# Minibinder mutations against a bacterial thiamine pyrophosphate enzyme domain

The target is a bacterial thiamine pyrophosphate enzyme N-terminal TPP-binding domain-containing protein.

Target sequence: MRADTTLATSVGLYAELRRQGYDFFIGVPCSGLKPFLRDLEADAPHPFIPAPREDVALALAAGAAMGGRKPVVYLQSSGLGHLVNPITSLLQPYGMNVHLLISLRTEPFEHHQMGKVAVPLLELLRYDDYTLVRDPKCDA

Starting binder, 77 residues: MADELIDALLEDPDNVISREDLEILVEFFREYLEEKGGDASEEEIEDMAYKVAQFAGLGMTRDQMRELLREIREELQ

Predicted starting complex, target first:
Amino acid sequence: MRADTTLATSVGLYAELRRQGYDFFIGVPCSGLKPFLRDLEADAPHPFIPAPREDVALALAAGAAMGGRKPVVYLQSSGLGHLVNPITSLLQPYGMNVHLLISLRTEPFEHHQMGKVAVPLLELLRYDDYTLVRDPKCDA
Amino acid sequence: MADELIDALLEDPDNVISREDLEILVEFFREYLEEKGGDASEEEIEDMAYKVAQFAGLGMTRDQMRELLREIREELQ
Repeated sequence: MRADTTLATSVGLYAELRRQGYDFFIGVPCSGLKPFLRDLEADAPHPFIPAPREDVALALAAGAAMGGRKPVVYLQSSGLGHLVNPITSLLQPYGMNVHLLISLRTEPFEHHQMGKVAVPLLELLRYDDYTLVRDPKCDA
Repeated sequence: MADELIDALLEDPDNVISREDLEILVEFFREYLEEKGGDASEEEIEDMAYKVAQFAGLGMTRDQMRELLREIREELQ
């Protein structure tokens, strides 16, 4: 597990997370996590759970943590803005552990700002339970 | 019991949570109460569950959450 800024590859990532005991997965799909999502779908450790937005996914994951699961929330970095409130008002006050699987995206143009801000934002929040994945096609 | 409250919550047009998501959330609350019911105050348990529901998009009142948790405890006996 890496809590630093070193980017992971998404190949084999699902298997590694399962090996570490993660057993509940929810989030907003994105192209940068395609190999991870394919492996998740193939293994199907639980029925697919749709989430309309990243904050709803995080709330359901917090429920899973309450219930004794070890949850992962997957998202594109642009969705981190939705997580500020539930991180500071739900997860941290109640000591809930949720691993964030974040596809770091800096392209196209409208993603430039959040792509630059994602890691500093997590540092400001003092949230270190995450994995960063670089989109293999950064200019796509 | 819990099913009746779930049905009422899903009839509210202001709630956008799916039945599947709500049922999953209720099951997590049940598992929590089964495992940790004596380790935290009733007020703290209620606060946690209420906050989780609110962030999940469920417009449940705190009184309704208290009732749901009570019904779950009765089912666990």

Every structure and binding outcome described here is a computational prediction, not a measurement.

## Round 1: Ile17Leu

The starting binder is the first template, the best design so far on which each round builds. Its loop residue Ile17 has no steady contact with the target. It seems that Ile17Leu, placed in this template, is favorable to predicted binding.

Leu17 grazes target Val56 and Leu60, perhaps because branching farther from the backbone helps it reach them. Binder Val16 now meets target Pro52 and binder Asp47 hydrogen-bonds to target Tyr94, although some packing on target Gly67 and Leu90 is lost. Ile17Leu joins the template.

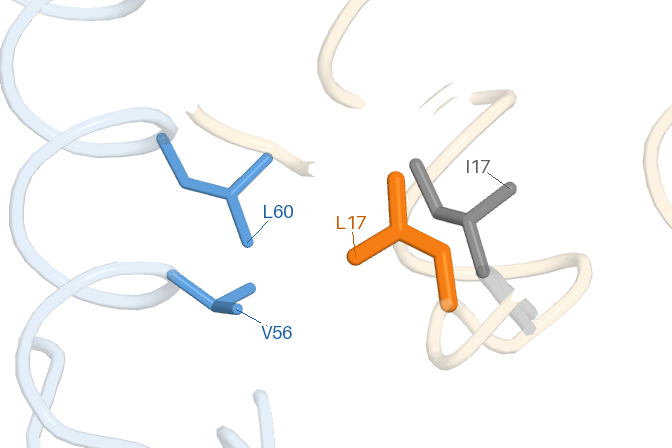
Ile17Leu near target Val56 and Leu60, with the old side chain gray, the new one orange and target residues blue. Throughout, dashed lines are the polar contacts of just the one model drawn; the description keeps to bonds found in a majority of the models.

## Round 2: Phe28Glu and Asp39Glu

Binder Phe28, in helix 2, rests against target Phe24, Gly63, Ala64 and Arg69, while loop residue Asp39 makes no lasting contact. The double variant is predicted to bind much worse, and the template stays.

Glu28 keeps Gly63 and Ala64 and hydrogen-bonds to the Ala64 backbone, but loses Phe24 and Arg69. Glu39 stays clear of the target. The likelier cause is a charge replacing a ring on a largely nonpolar patch, though neither mutation is tested alone.

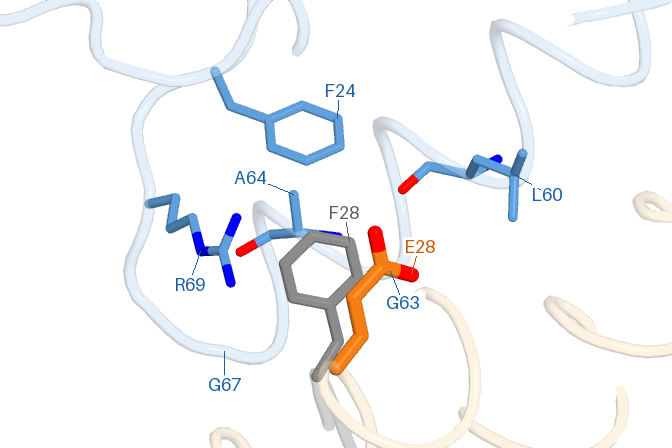
Phe28Glu with target Phe24, Gly63, Ala64 and Arg69.

## Round 3: Leu17Met and Met48Phe

Binder Leu17 lightly touches target Val56 and Leu60, and Met48, in helix 3, lies against target Met66, Tyr94 and Met96. With Leu17Met and Met48Phe, predicted binding comes out far weaker than for the template.

The variant has no reliable placement on the target, so its contacts are unknown. A rigid ring may not fit where flexible methionine does, but Leu17Met could also contribute. Both are dropped.

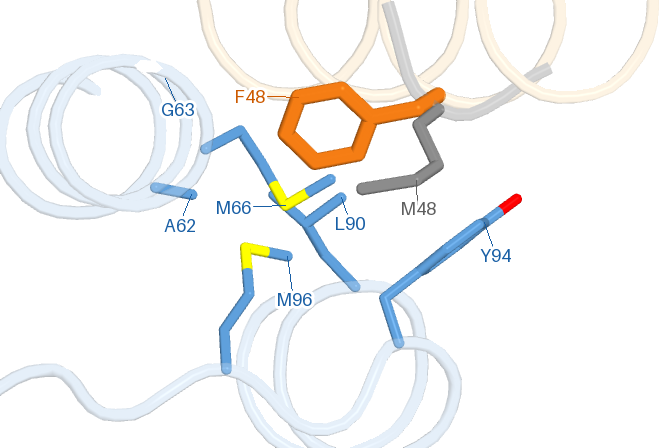
Met48Phe with target Met66, Tyr94 and Met96.

## Round 4: Val16Ile and Met48Tyr

Binder Val16 sits in a loop against target Pro52, and Met48 nestles among target Met66, Tyr94 and Met96. With both mutated, the binder is predicted to hold the target far more loosely, so neither is kept.

The modelled arrangement is again uncertain. A second setback with a ring at position 48 hints that the site is too tight for one, although Val16Ile shares the suspicion.

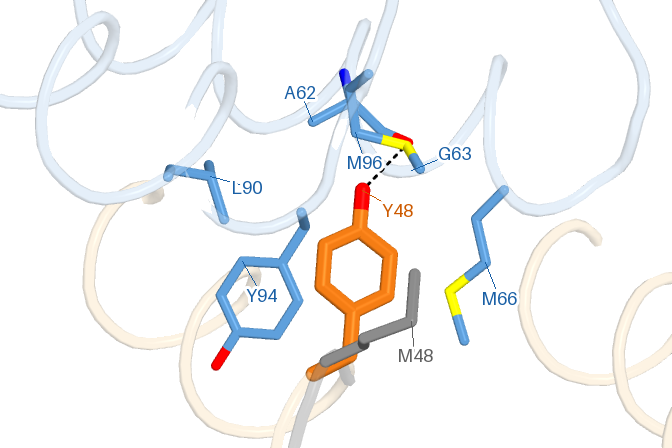
Met48Tyr with target Met66, Tyr94 and Met96.

## Round 5: Val16Ile and Lys51Gln

Binder Val16 contacts target Pro52, and Lys51, in helix 3, leans on target Tyr94. The predicted affinity with Val16Ile and Lys51Gln trails the template's by a wide margin.

Ile16 only brushes target Pro52 and Val56. Gln51 still meets Tyr94, but binder Asp47 loses both its packing and its hydrogen bond there. Either a poorer loop fit or the disturbance around Tyr94 could be responsible. The template is unchanged.

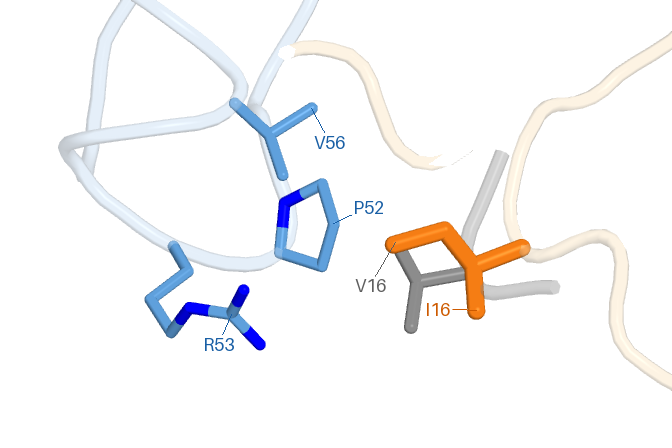
Val16Ile with target Pro52, Arg53 and Val56.

## Round 6: Phe28Leu and Val52Thr

Binder Phe28 covers target Phe24, Gly63, Ala64 and Arg69, and Val52, in helix 3, touches target Ala62. In the template, Phe28Leu with Val52Thr appears highly unfavorable to predicted binding, and the pair is discarded.

No dependable complex emerges. Leucine, like glutamate earlier, lacks the flat ring that can lie over small helix residues, while threonine brings a hydroxyl to a nonpolar contact. Either could matter.

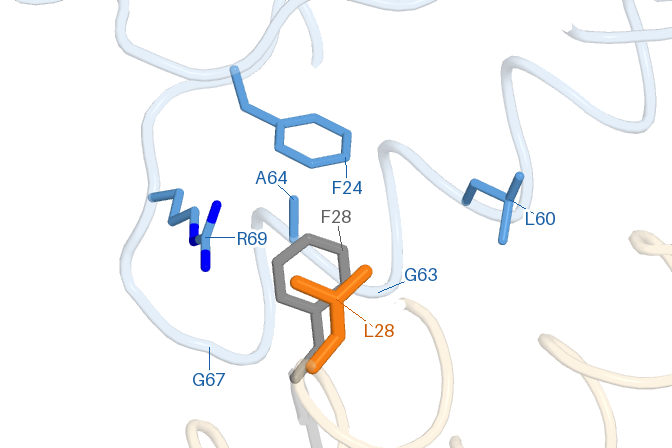
Phe28Leu with target Phe24, Gly63, Ala64 and Arg69.

## Round 7: Val16Trp and Lys51Trp

Binder Val16 and Lys51 lie against target Pro52 and Tyr94, respectively. The variant with tryptophan at both positions is expected to bind far worse and is set aside.

Its position on the target is unresolved. Such bulky rings may crowd the interface, but their separate effects are unknown.

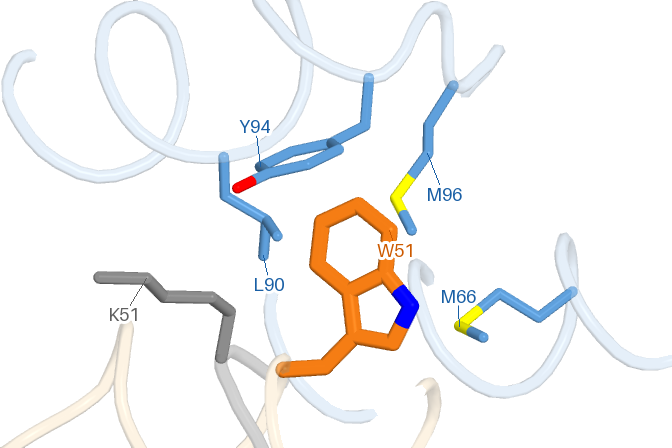
Lys51Trp with target Met66, Leu90, Tyr94 and Met96.

## Round 8: Tyr32Leu

Binder Tyr32, in helix 2, rests on target Met66. With Tyr32Leu, computed binding comes out weaker than for the template, which keeps its tyrosine.

Leu32 still reaches Met66, and binder Val52 gains contact with target Gly63, so no lost partner explains the decline. Aromatic rings pair well with methionine sulfur, an interaction leucine may be unable to replace.

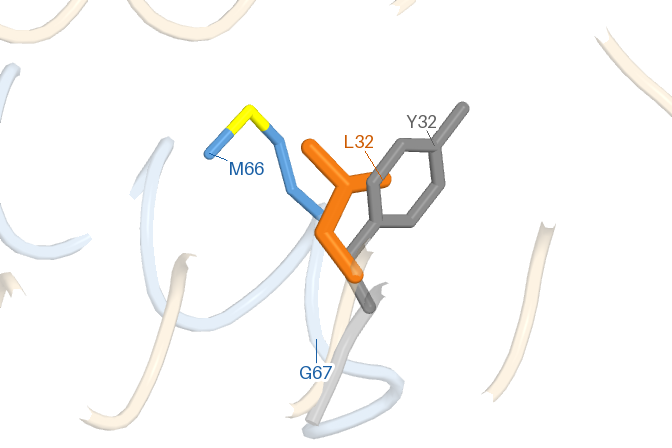
Tyr32Leu with target Met66 and Gly67.

## Round 9: Glu31Asn and Ala56Ser

Binder Glu31, in helix 2, touches target Gly67 and forms a salt bridge with target Arg69. Binder Ala56 grazes target Val56 and Ala59. With Glu31Asn and Ala56Ser, the binder is expected to bind much more loosely, and neither carries forward.

It adopts a different pose, with Asn31 on target Ile49 and Ser56 on target Asp55 and Val56. Losing the salt bridge may remove an anchor, though the added serine hydroxyl could also encourage the move.

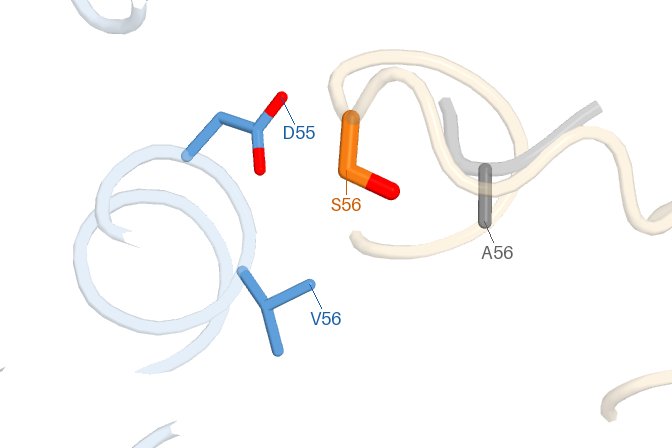
Ala56Ser with target Asp55 and Val56, the old binder laid onto the new pose.

## Round 10: Leu17Val and Leu25Val

Binder Leu17 skims target Val56 and Leu60, and Leu25, in helix 2, presses on that same Leu60. The affinity predicted with both valines falls far below the template's, so the leucines stay.

The variant cannot be placed with confidence. Shortening both side chains plausibly leaves Leu60 poorly covered, and valine is also less suited to a helix than leucine.

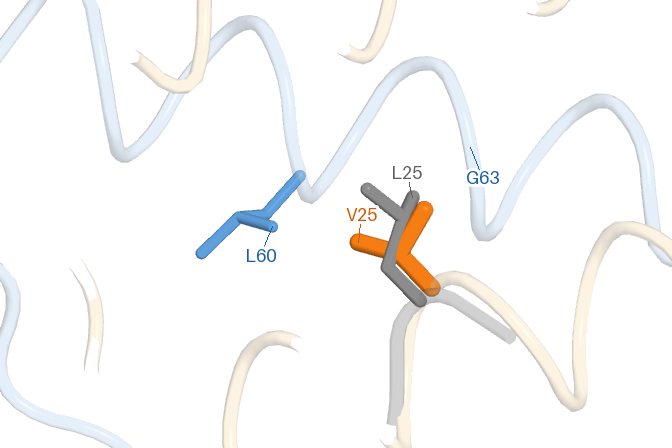
Leu25Val with target Leu60 and Gly63.

## Round 11: Glu20Arg and Ala56Lys

Binder Glu20, in helix 2, just reaches target Phe48, and binder Ala56 has slight contact with target Val56 and Ala59. Together, Glu20Arg and Ala56Lys seem strongly unfavorable to modelled binding and are left out.

There is no trustworthy pose to inspect. A long, charged lysine may not fit where alanine does, but the charge reversal at position 20 is another candidate.

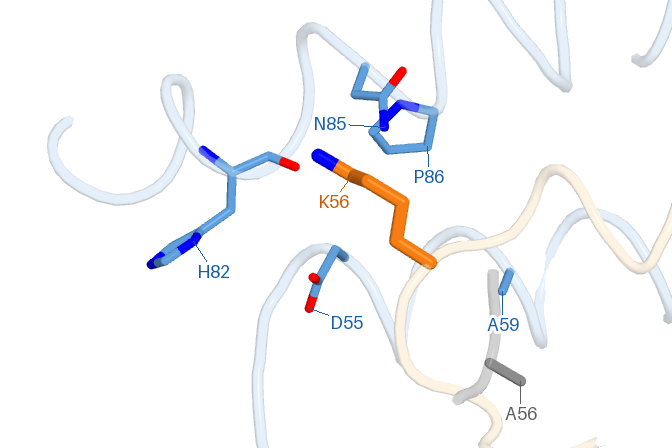
Ala56Lys with target Asp55, Ala59, His82, Asn85 and Pro86, the variant laid onto the earlier design's pose.

## Round 12: Ile24Leu and Phe55Tyr

Binder Ile24, in helix 2, contacts target Ile49. Binder Phe55, in helix 3, lies across target Asn85, Pro86, Ser89 and Leu90. The double variant is predicted to bind better and becomes the template.

Leu24 keeps Ile49 and adds target Phe24. Tyr55 gives up Ser89 but hydrogen-bonds to Asn85. Binder Phe28 and Val52 regain target Gly67 and Leu90, respectively, while binder Asp47 loses its hydrogen bond to target Tyr94. Broader nonpolar packing, the new hydroxyl or both could explain the gain.

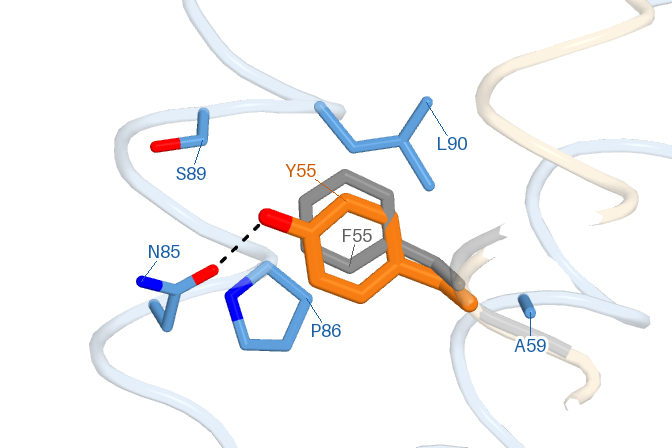
Phe55Tyr with target Asn85, Pro86, Ser89 and Leu90.

## Round 13: Glu44Gln and Tyr55Phe

Binder Glu44, in helix 3, has no consistent target contact. Tyr55 hydrogen-bonds to target Asn85 and also rests on Pro86 and Leu90. With Glu44Gln and Tyr55Phe, predicted binding comes out about equal to the template's, and the template stays.

Gln44 remains out of contact, and Phe55 loses the hydrogen bond but recovers target Ser89. The hydroxyl thus looks dispensable here, hinting that Leu24 matters more in round 12, unless Gln44 masks a loss.

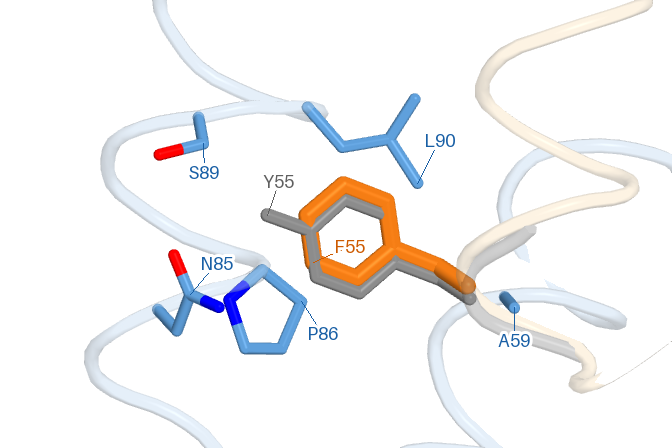
Tyr55Phe with target Asn85, Pro86, Ser89 and Leu90.

## Round 14: Ala49Val and Tyr55Phe

Binder Ala49, in helix 3, brushes target Met66, while Tyr55 has its hydrogen bond to target Asn85. With Ala49Val and Tyr55Phe, the binder is predicted to bind far more loosely, and the pair is not adopted.

The pose shifts. Val49 makes no steady contact, and Phe55 lies on target Asn85, Pro86 and Leu90 without the hydrogen bond. Since Phe55 is tolerated in round 13, the cause may be valine's extra bulk in this particular setting.

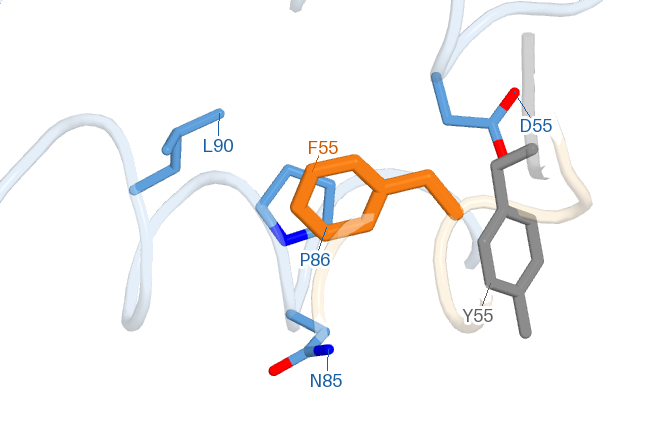
Tyr55Phe with target Asp55, Asn85, Pro86 and Leu90, the old binder laid onto the new pose.

## Round 15: Tyr32Phe and Ala49Val

Binder Tyr32 sits on target Met66, which binder Ala49 touches only lightly. The predicted affinity conferred by Tyr32Phe and Ala49Val exceeds the template's, and both carry forward.

Phe32 stays on Met66 and Val49 grazes it. Binder Asp47 regains its hydrogen bond to target Tyr94, while binder Leu17 loses target Leu60. These contacts do not clearly explain the gain, though a less polar ring may suit Met66. Val49 evidently can be accommodated, so its effect seems to depend on the accompanying residues.

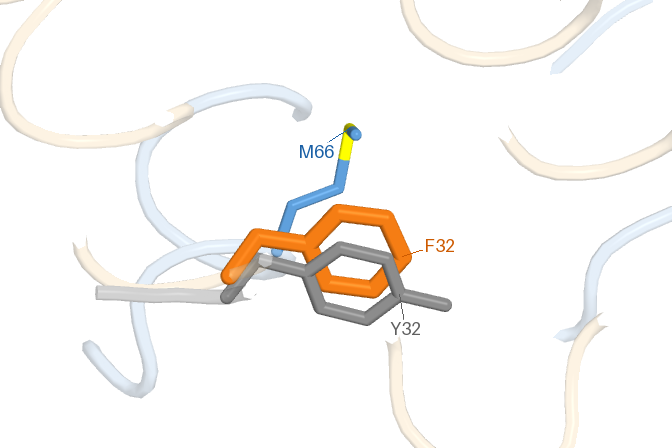
Tyr32Phe with target Met66.

## Round 16: Tyr55Asn

Binder Tyr55 spans target Asn85, Pro86 and Leu90, with a hydrogen bond to Asn85. It seems that Tyr55Asn is unfavorable to predicted binding, so tyrosine stays.

Asn55 reaches only Leu90. Binder Lys51 gains packing on target Tyr94, but binder Glu44 loses its contact there and Asp47 its hydrogen bond. Binder Phe28 also loses target Gly67. Given round 13, the missing ring probably matters more than the missing hydroxyl.

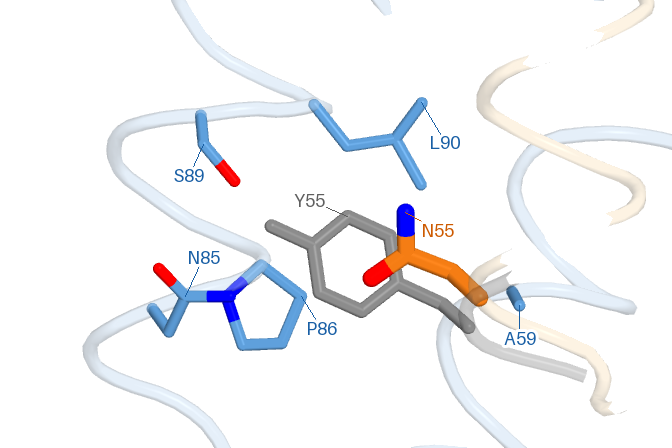
Tyr55Asn with target Asn85, Pro86, Ser89 and Leu90.

## The final design and what the target wants

The best design is the round 15 template, carrying Ile17Leu, Ile24Leu, Tyr32Phe, Ala49Val and Phe55Tyr. It is predicted to bind far better than the starting binder, with a confidently modelled interface.

Final binder: MADELIDALLEDPDNVLSREDLELLVEFFREFLEEKGGDASEEEIEDMVYKVAQYAGLGMTRDQMRELLREIREELQ

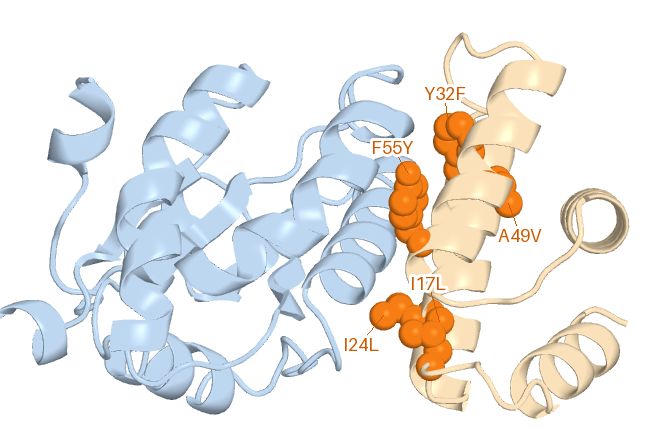
The whole final complex, with the target pale blue, the binder pale orange and side chains that differ from the start as orange spheres.

The predictions favor a mostly nonpolar face on binder helices 2 and 3. In helix 2, that means Leu24 against target Phe24, Leu25 on target Leu60, and Phe28 over target Phe24, Gly63, Ala64, Gly67 and Arg69. Binder Phe29 and a ring at position 32 cover target Met66, and acidic Glu31 pairs with target Arg69. In the preceding loop, leucine is preferred to isoleucine at position 17.

In helix 3, they favor flexible Met48 among target Met66, Tyr94 and Met96, nonpolar Val52 on target Leu90, and a ring at position 55 across target Asn85, Pro86 and Leu90. At the polar edge of the final model, binder Asp47 hydrogen-bonds to target Tyr94 and binder Lys51 to the backbone of target Ser89.

The clearest things to avoid, each tested alone, are replacing the binder's ring at 32 with leucine or at 55 with asparagine. Paired mutations give less certain warnings against rings at 48, larger residues at 16 or 56, valines at 17 and 25, and the loss of Phe28, Glu31, Lys51 or Val52.